Engineer: The target is an HTH arsR-type domain-containing protein from Actinomycetes: MFATHRTSNLVRVRHQDVDPPVDQLRLTEVMAALSDPLRVGLVRLLADGVERNFGEFDAPVAKSTLSHHLRTLRAAGVTSSRNEGTRCFIRLRRDDLAARFPDLLDAVLASAVDDAVGDHVRLRSGEPGQCDPPG

The starting binder is a nanobody: QLQLVESGGGLVQAGGSLRLSCTASGSTIIMGWFRQGPGKEREFVASILWKSGTTYYVDSVKGRFTISRDNAKNTLYLQMNSLKSEDTAVYYCAALSRSNGQFTFHWGKGTRVTVSS

Predicted starting complex, target first:
């Protein structure tokens, strides 16, 4: 990956490793991020507004696969992430999504509950987790 | 499996109008239009949440294109006014649907719009 600067002064990083500004959220990326049942499950667990550590998520996939799904959500602007030491914490950007795409998240989540989309993703007492380094 | 059938494309002079239609065979959460011009990637044009009717548009079509739906006919429309040569593309209907515990994107086959000067 090479550097790209909006202000010509910042080193470019992969989109999956930054939280996009609210005014740069794109509907197609949000819809694509929400079209996977595992990612919908992750969003459902975050819908209560509680920030969750990476290690709290229990899903029937490898940790590297789970990490990729979280990066996809982050890159689309559905979630944001912060590090606290070696720990990675994830939060749903519900207000940002509502400001840019009114009703979209609620419509997806309501349909997901009706059809149990994402029920295979659950919370557990987890080991401290960290976001994977940029590839 | 959800099917999307587009119609309404054609040849039109710049400044003219066309109306695209897309009929869905089943329920959707959101439907929309994408387009792919010569040598370009497929890009978003407009979409509508099926239940609420909330609409979204790419900036380049705001004020010229209107997306709408007819719930009774399960049909999506795109009214395209003040057409420009830059609007020349294959227009694809797209939908996000829910089936068997999954959300799936569906694409129509596309309908060609050619805007001549």

Where do they meet?

Analyst: Structures and binding outcomes here are all computed, not measured. Numbering is sequential along each chain, with no antibody scheme. The site is mostly helical. Binder F44 and F34 rest on target L27 and T28, while binder I30 and F105 share target M31. Binder L49, T54 and Y56 cover the target from F101 to L104. In CDR3, the nanobody's third binding loop, R98 reaches target D115, and F103 lies against a patch including target V40, V108 and A112.

Engineer: Does F to D at position 105 bring stronger binding than the starting design?

Analyst: No, predicted binding weakens. The ring, late in CDR3, lies on target M31, whereas the aspartate mutant cannot be placed reliably. A short, charged side chain is probably a poor partner for methionine.

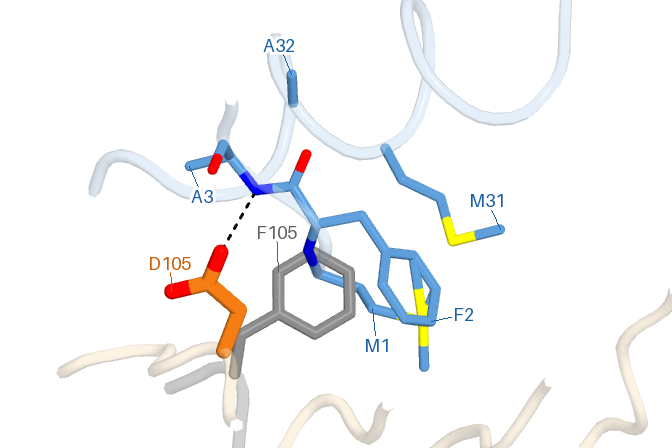
F to D at position 105 near target M31 and A32, with the old side chain gray, the new one orange and target residues blue. Each close-up shows one of several predicted models, with close polar atoms joined by dashes; some don't hold up in repeat predictions, and the text doesn't count them.

Engineer: Does the mutant with F to Y at position 105 retain less affinity than the start?

Analyst: Yes, it is predicted to retain less. Tyrosine only adds a hydroxyl to the ring that meets target M31, yet the pose becomes uncertain. Added polarity seems unwelcome here, and the starting design remains the current lead.

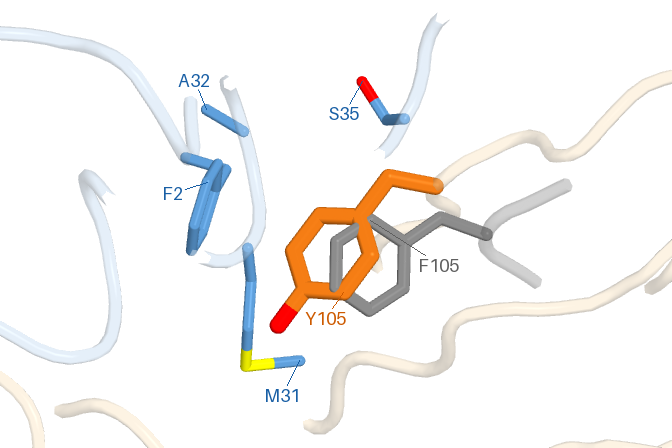
F to Y at position 105, near target M31, A32 and S35.

Engineer: How would R to I at position 98 change the interaction?

Analyst: It would be expected to strengthen it, and this becomes the current lead. Arginine forms a salt bridge with target D115 and a hydrogen bond to the S111 backbone. Isoleucine gives those up to sit against target D115 and V117, and binder F103 also reaches V117. Nonpolar packing may be worth more here than polar bonds that compete with water.

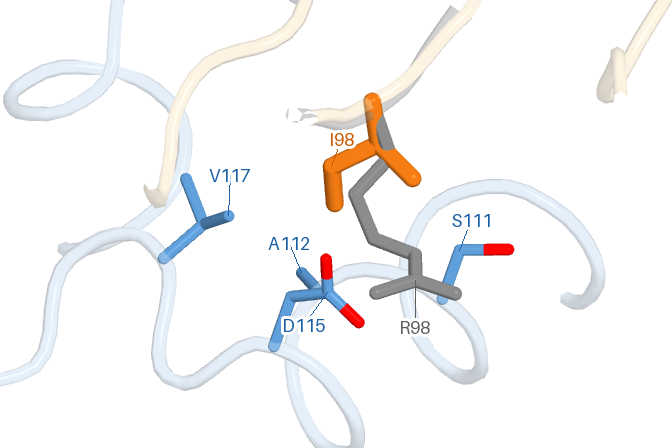
R to I at position 98, with target S111, D115 and V117.

Engineer: Does T to R at position 54, with F to L at position 103, lose or gain affinity?

Analyst: Neither, by prediction, so the current lead stays. In CDR2, arginine replaces threonine's hydrogen bond to target D103 with a salt bridge. Leucine keeps target V40 but loses the ring's contacts with S35, V108, A112 and V117. The substitutions could offset each other, or each could matter little.

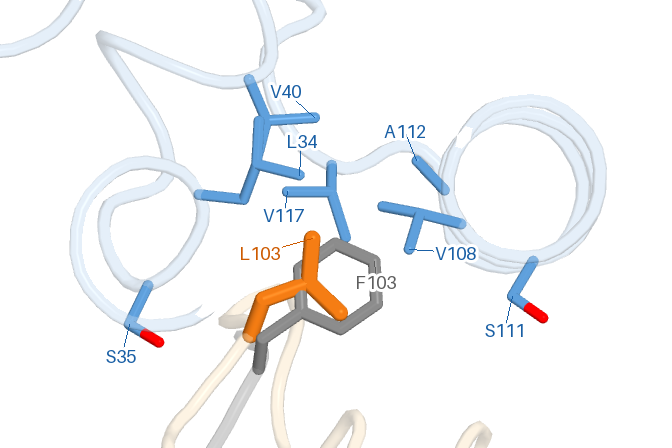
F to L at position 103, with target S35, V40, V108 and V117.

Engineer: Does I to D at position 30 give stronger binding than the current lead?

Analyst: No, modelled binding weakens greatly. This CDR1 isoleucine leans on target M31, and with aspartate no dependable arrangement emerges. The likely cost is burying a charge against a hydrophobic surface.

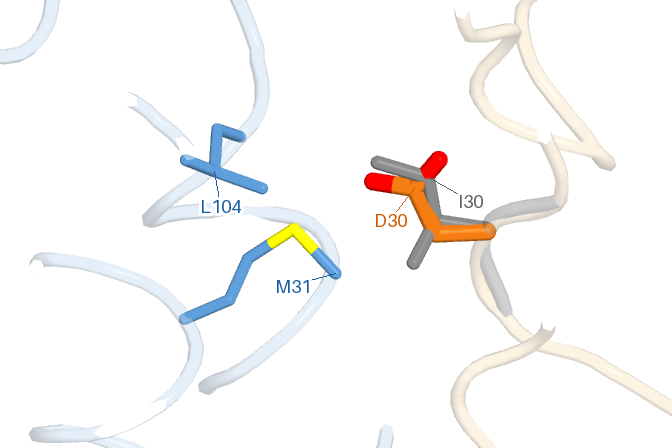
I to D at position 30, laid onto the earlier design's pose beside target M31 and L104.

Engineer: Does the mutant with S to D at position 47 retain less affinity?

Analyst: Yes, its computed affinity is lower. The serine, just before CDR2, only grazes target L27, while aspartate lies close to the negative target D103. Binder T54 loses its hydrogen bond to D103, and binder I30 and L49 lose target M31 and L104, respectively. Repulsion plausibly shifts the surrounding interface.

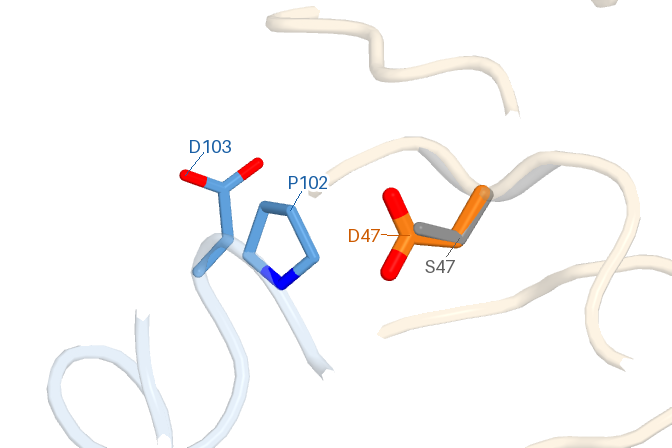
S to D at position 47 near target P102 and D103, with the old binder laid onto the new pose.

Engineer: How would S to L at position 99, with F to L at position 103, change the interaction?

Analyst: The prediction is that it would hardly change, so neither is kept. Position 99 has no stable partner before or after. Binder L103 holds target V40 and V108 and adds L34, but loses S35, A112 and V117. One set of largely nonpolar contacts may be standing in for another.

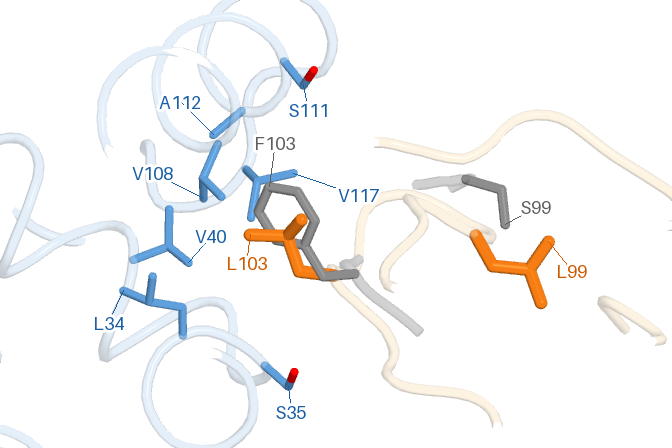
F to L at position 103 and S to L at position 99, with target L34, V40 and V108.

Engineer: Does L to Y at position 49 lose or gain affinity?

Analyst: It loses a great deal of predicted affinity. Leucine in CDR2 fits against target D103 and L104, while the tyrosine mutant has no convincing placement. The longer, rigid ring may not fit that space.

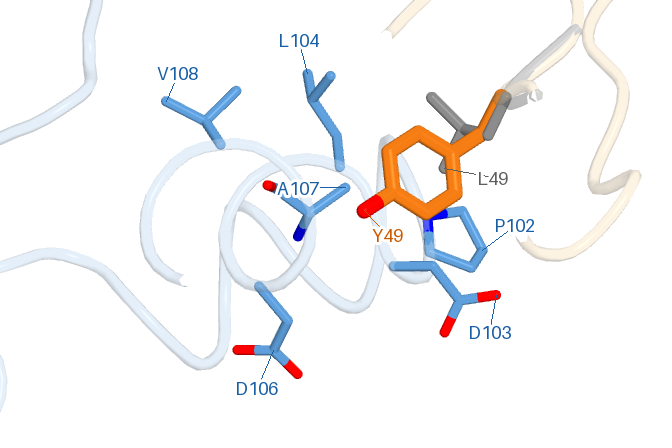
L to Y at position 49, laid onto the earlier design's pose near target D103, L104 and A107.

Engineer: Does F to V at position 103 bring stronger binding?

Analyst: Yes, stronger binding is predicted, and valine joins I98 in the current lead. It keeps target S35 and V117 while giving up V40, V108 and A112. Meanwhile, binder I98 trades target V117 for A112, and the backbones of binder N100 and G101 gain hydrogen bonds to target D115. A smaller side chain may let the loop settle closer.

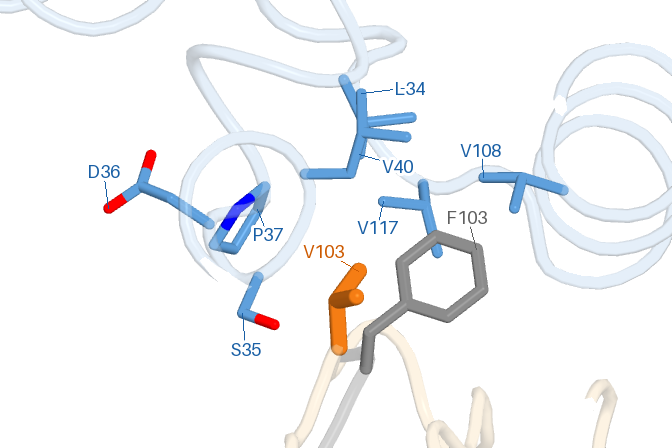
F to V at position 103, with target S35, V40, V108 and V117.

Engineer: Does the mutant with only T to R at position 54 retain less affinity than the current lead?

Analyst: No, its modelled affinity is about the same, and threonine stays. The hydrogen bond to target D103 again becomes a salt bridge, with packing against P102 and D103. The cost of desolvating and ordering arginine may cancel that benefit.

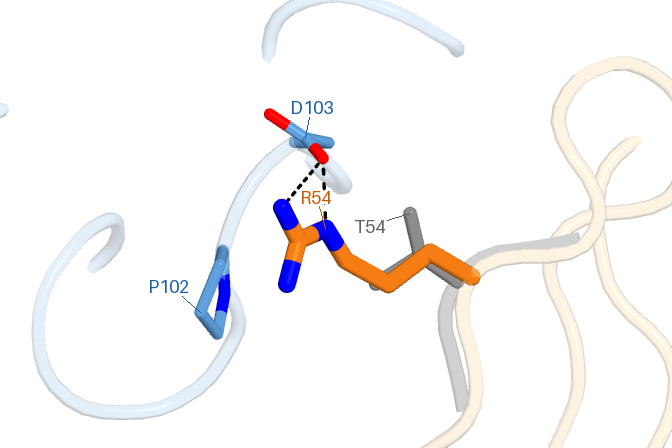
T to R at position 54, beside target P102 and D103.

Engineer: How would N to L at position 100, with F to Y at position 105, change the interaction?

Analyst: It would be expected to weaken it. Position 100 keeps its hydrogen bond to target D115, which uses the binder's backbone. Tyrosine keeps target M31 but loses phenylalanine's contact with T28. Its earlier result alone makes tyrosine the likelier cause, though leucine could contribute.

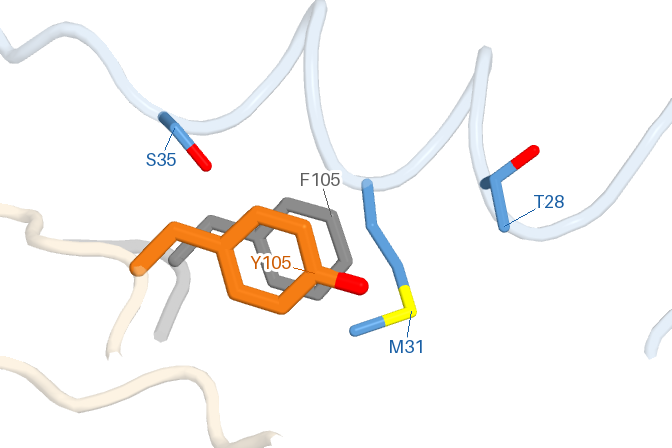
F to Y at position 105, with target T28, M31 and S35.

Engineer: Does I to M at position 98, with T to G at position 104, lose or gain affinity?

Analyst: It gains a great deal of predicted affinity, and both enter the current lead. Methionine keeps isoleucine's contacts with target S111, A112 and D115 and extends to V40 and V117. Threonine only brushes target S35, and glycine has no steady partner. Binder L96 gains target S35, binder V103 gains target D36, and binder G101 now bonds to the backbone of target D115, although binder N100 loses its bond. Flexible methionine may fill the patch while glycine relaxes the loop, but their contributions cannot be separated.

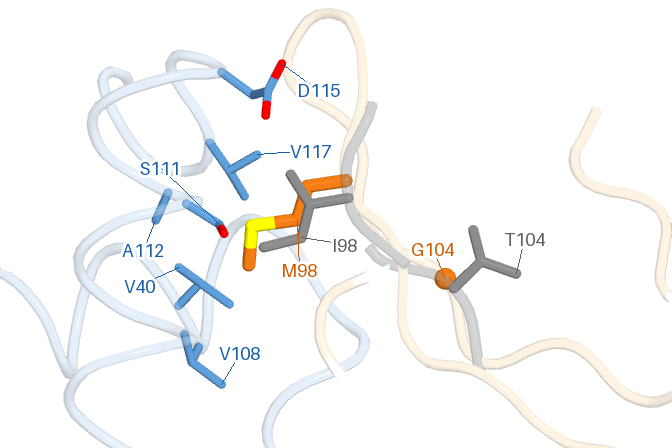
I to M at position 98 and T to G at position 104, with target V40, A112, D115 and V117.

Engineer: Does L to G at position 49 bring stronger binding?

Analyst: No, computed binding weakens sharply. Glycine loses target L104 and scarcely reaches D103. Binder Y56 also loses target F101 and its hydrogen bond to the P102 backbone, and a new bond from binder S52 to target D103 does not compensate. With tyrosine also faring badly, this spot seems to need leucine's size and shape.

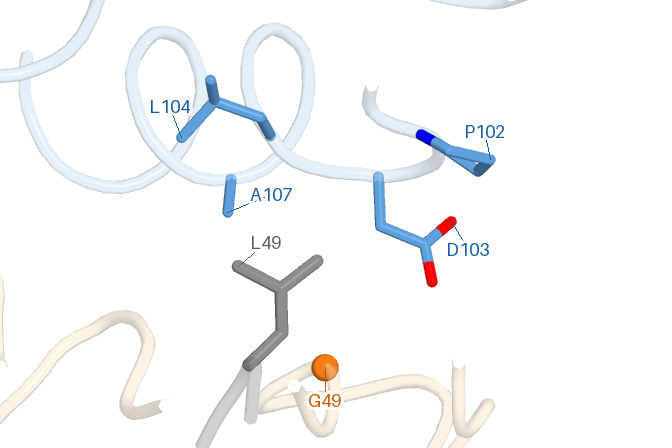
L to G at position 49, with target P102, D103 and L104.

Engineer: Does the mutant with S to L at position 99 and V to L at position 103 retain less affinity?

Analyst: Yes, far less in the prediction. Serine skims target D115, and L99 finds no lasting contact. Binder L103 keeps target S35 but exchanges D36, P37 and V117 for V40. Binder M98 loses that same V40, and binder G101 loses its backbone bond to target D115. These leucines are tolerated in the earlier lead with I98, so L103 may now compete with methionine, though neither substitution is isolated.

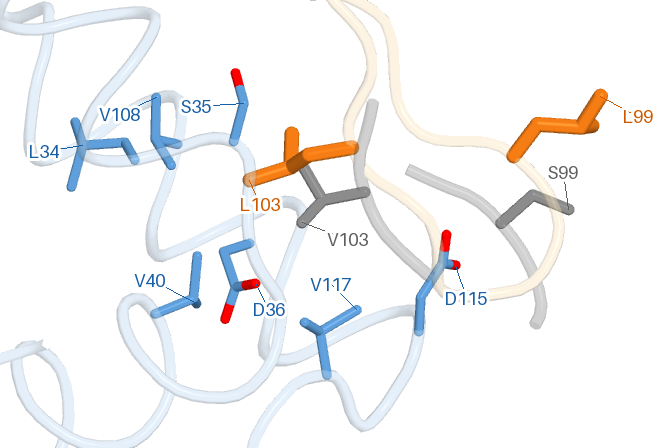
V to L at position 103 and S to L at position 99, with target S35, V40, D115 and V117.

Engineer: How would M to Y at position 98, with N to K at position 100, change the interaction?

Analyst: It likely wouldn't change predicted binding, so the current lead stays. Tyrosine covers much of methionine's patch, swaps target D115 for V108 and hydrogen-bonds to the target L34 backbone. Lysine, like asparagine, hardly meets target D115. Binder I29, I30 and V103 lose target V108, M31 and V117, respectively, which may offset the gains.

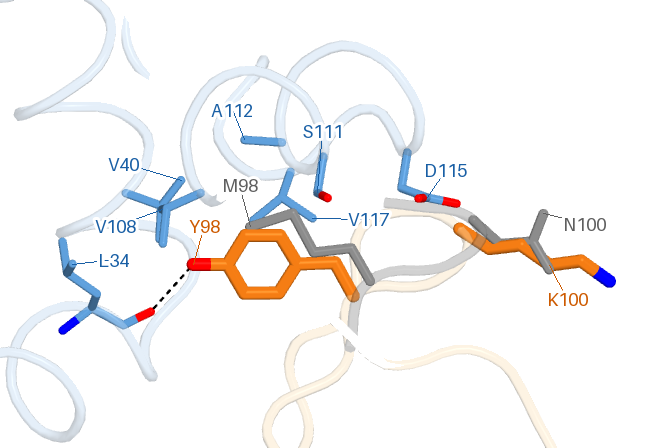
M to Y at position 98 and N to K at position 100, with target L34, V40, V108 and D115.

Engineer: Which design is best overall?

Analyst: The one with R to M at position 98, F to V at position 103 and T to G at position 104. Its interface is confidently modelled, and its predicted binding is far better than the start's: QLQLVESGGGLVQAGGSLRLSCTASGSTIIMGWFRQGPGKEREFVASILWKSGTTYYVDSVKGRFTISRDNAKNTLYLQMNSLKSEDTAVYYCAALSMSNGQVGFHWGKGTRVTVSS

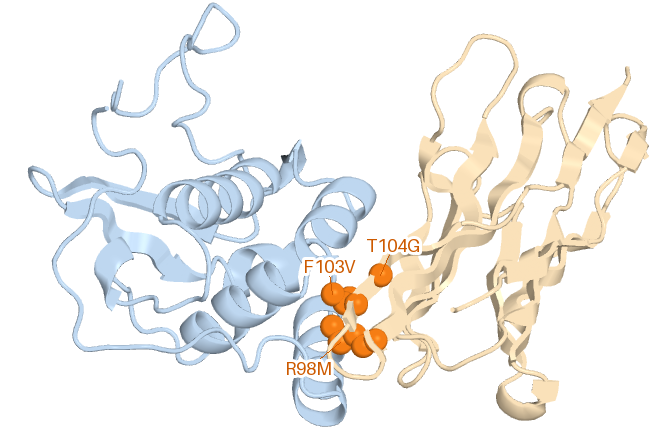
The final complex, with the target pale blue, the binder pale orange and side chains that differ from the start as orange spheres.

Engineer: What does this target want from a binder?

Analyst: The predictions favor nonpolar side chains at binder positions 30 and 105, around target M31, and leucine at 49 against target D103 and L104. Binder F34, F44 and Y56 add aromatic contacts, though they are not varied, and either threonine or arginine at 54 can pair with target D103. In CDR3, the favored combination is a long hydrophobic residue at 98 reaching target V40, A112 and V117, compact valine at 103 and glycine at 104, with the loop's backbone bonding to target D115. The predictions argue against aspartate at 30, 47 or 105, tyrosine at 105, a much larger or smaller residue at 49, and paired leucines at 99 and 103 alongside M98.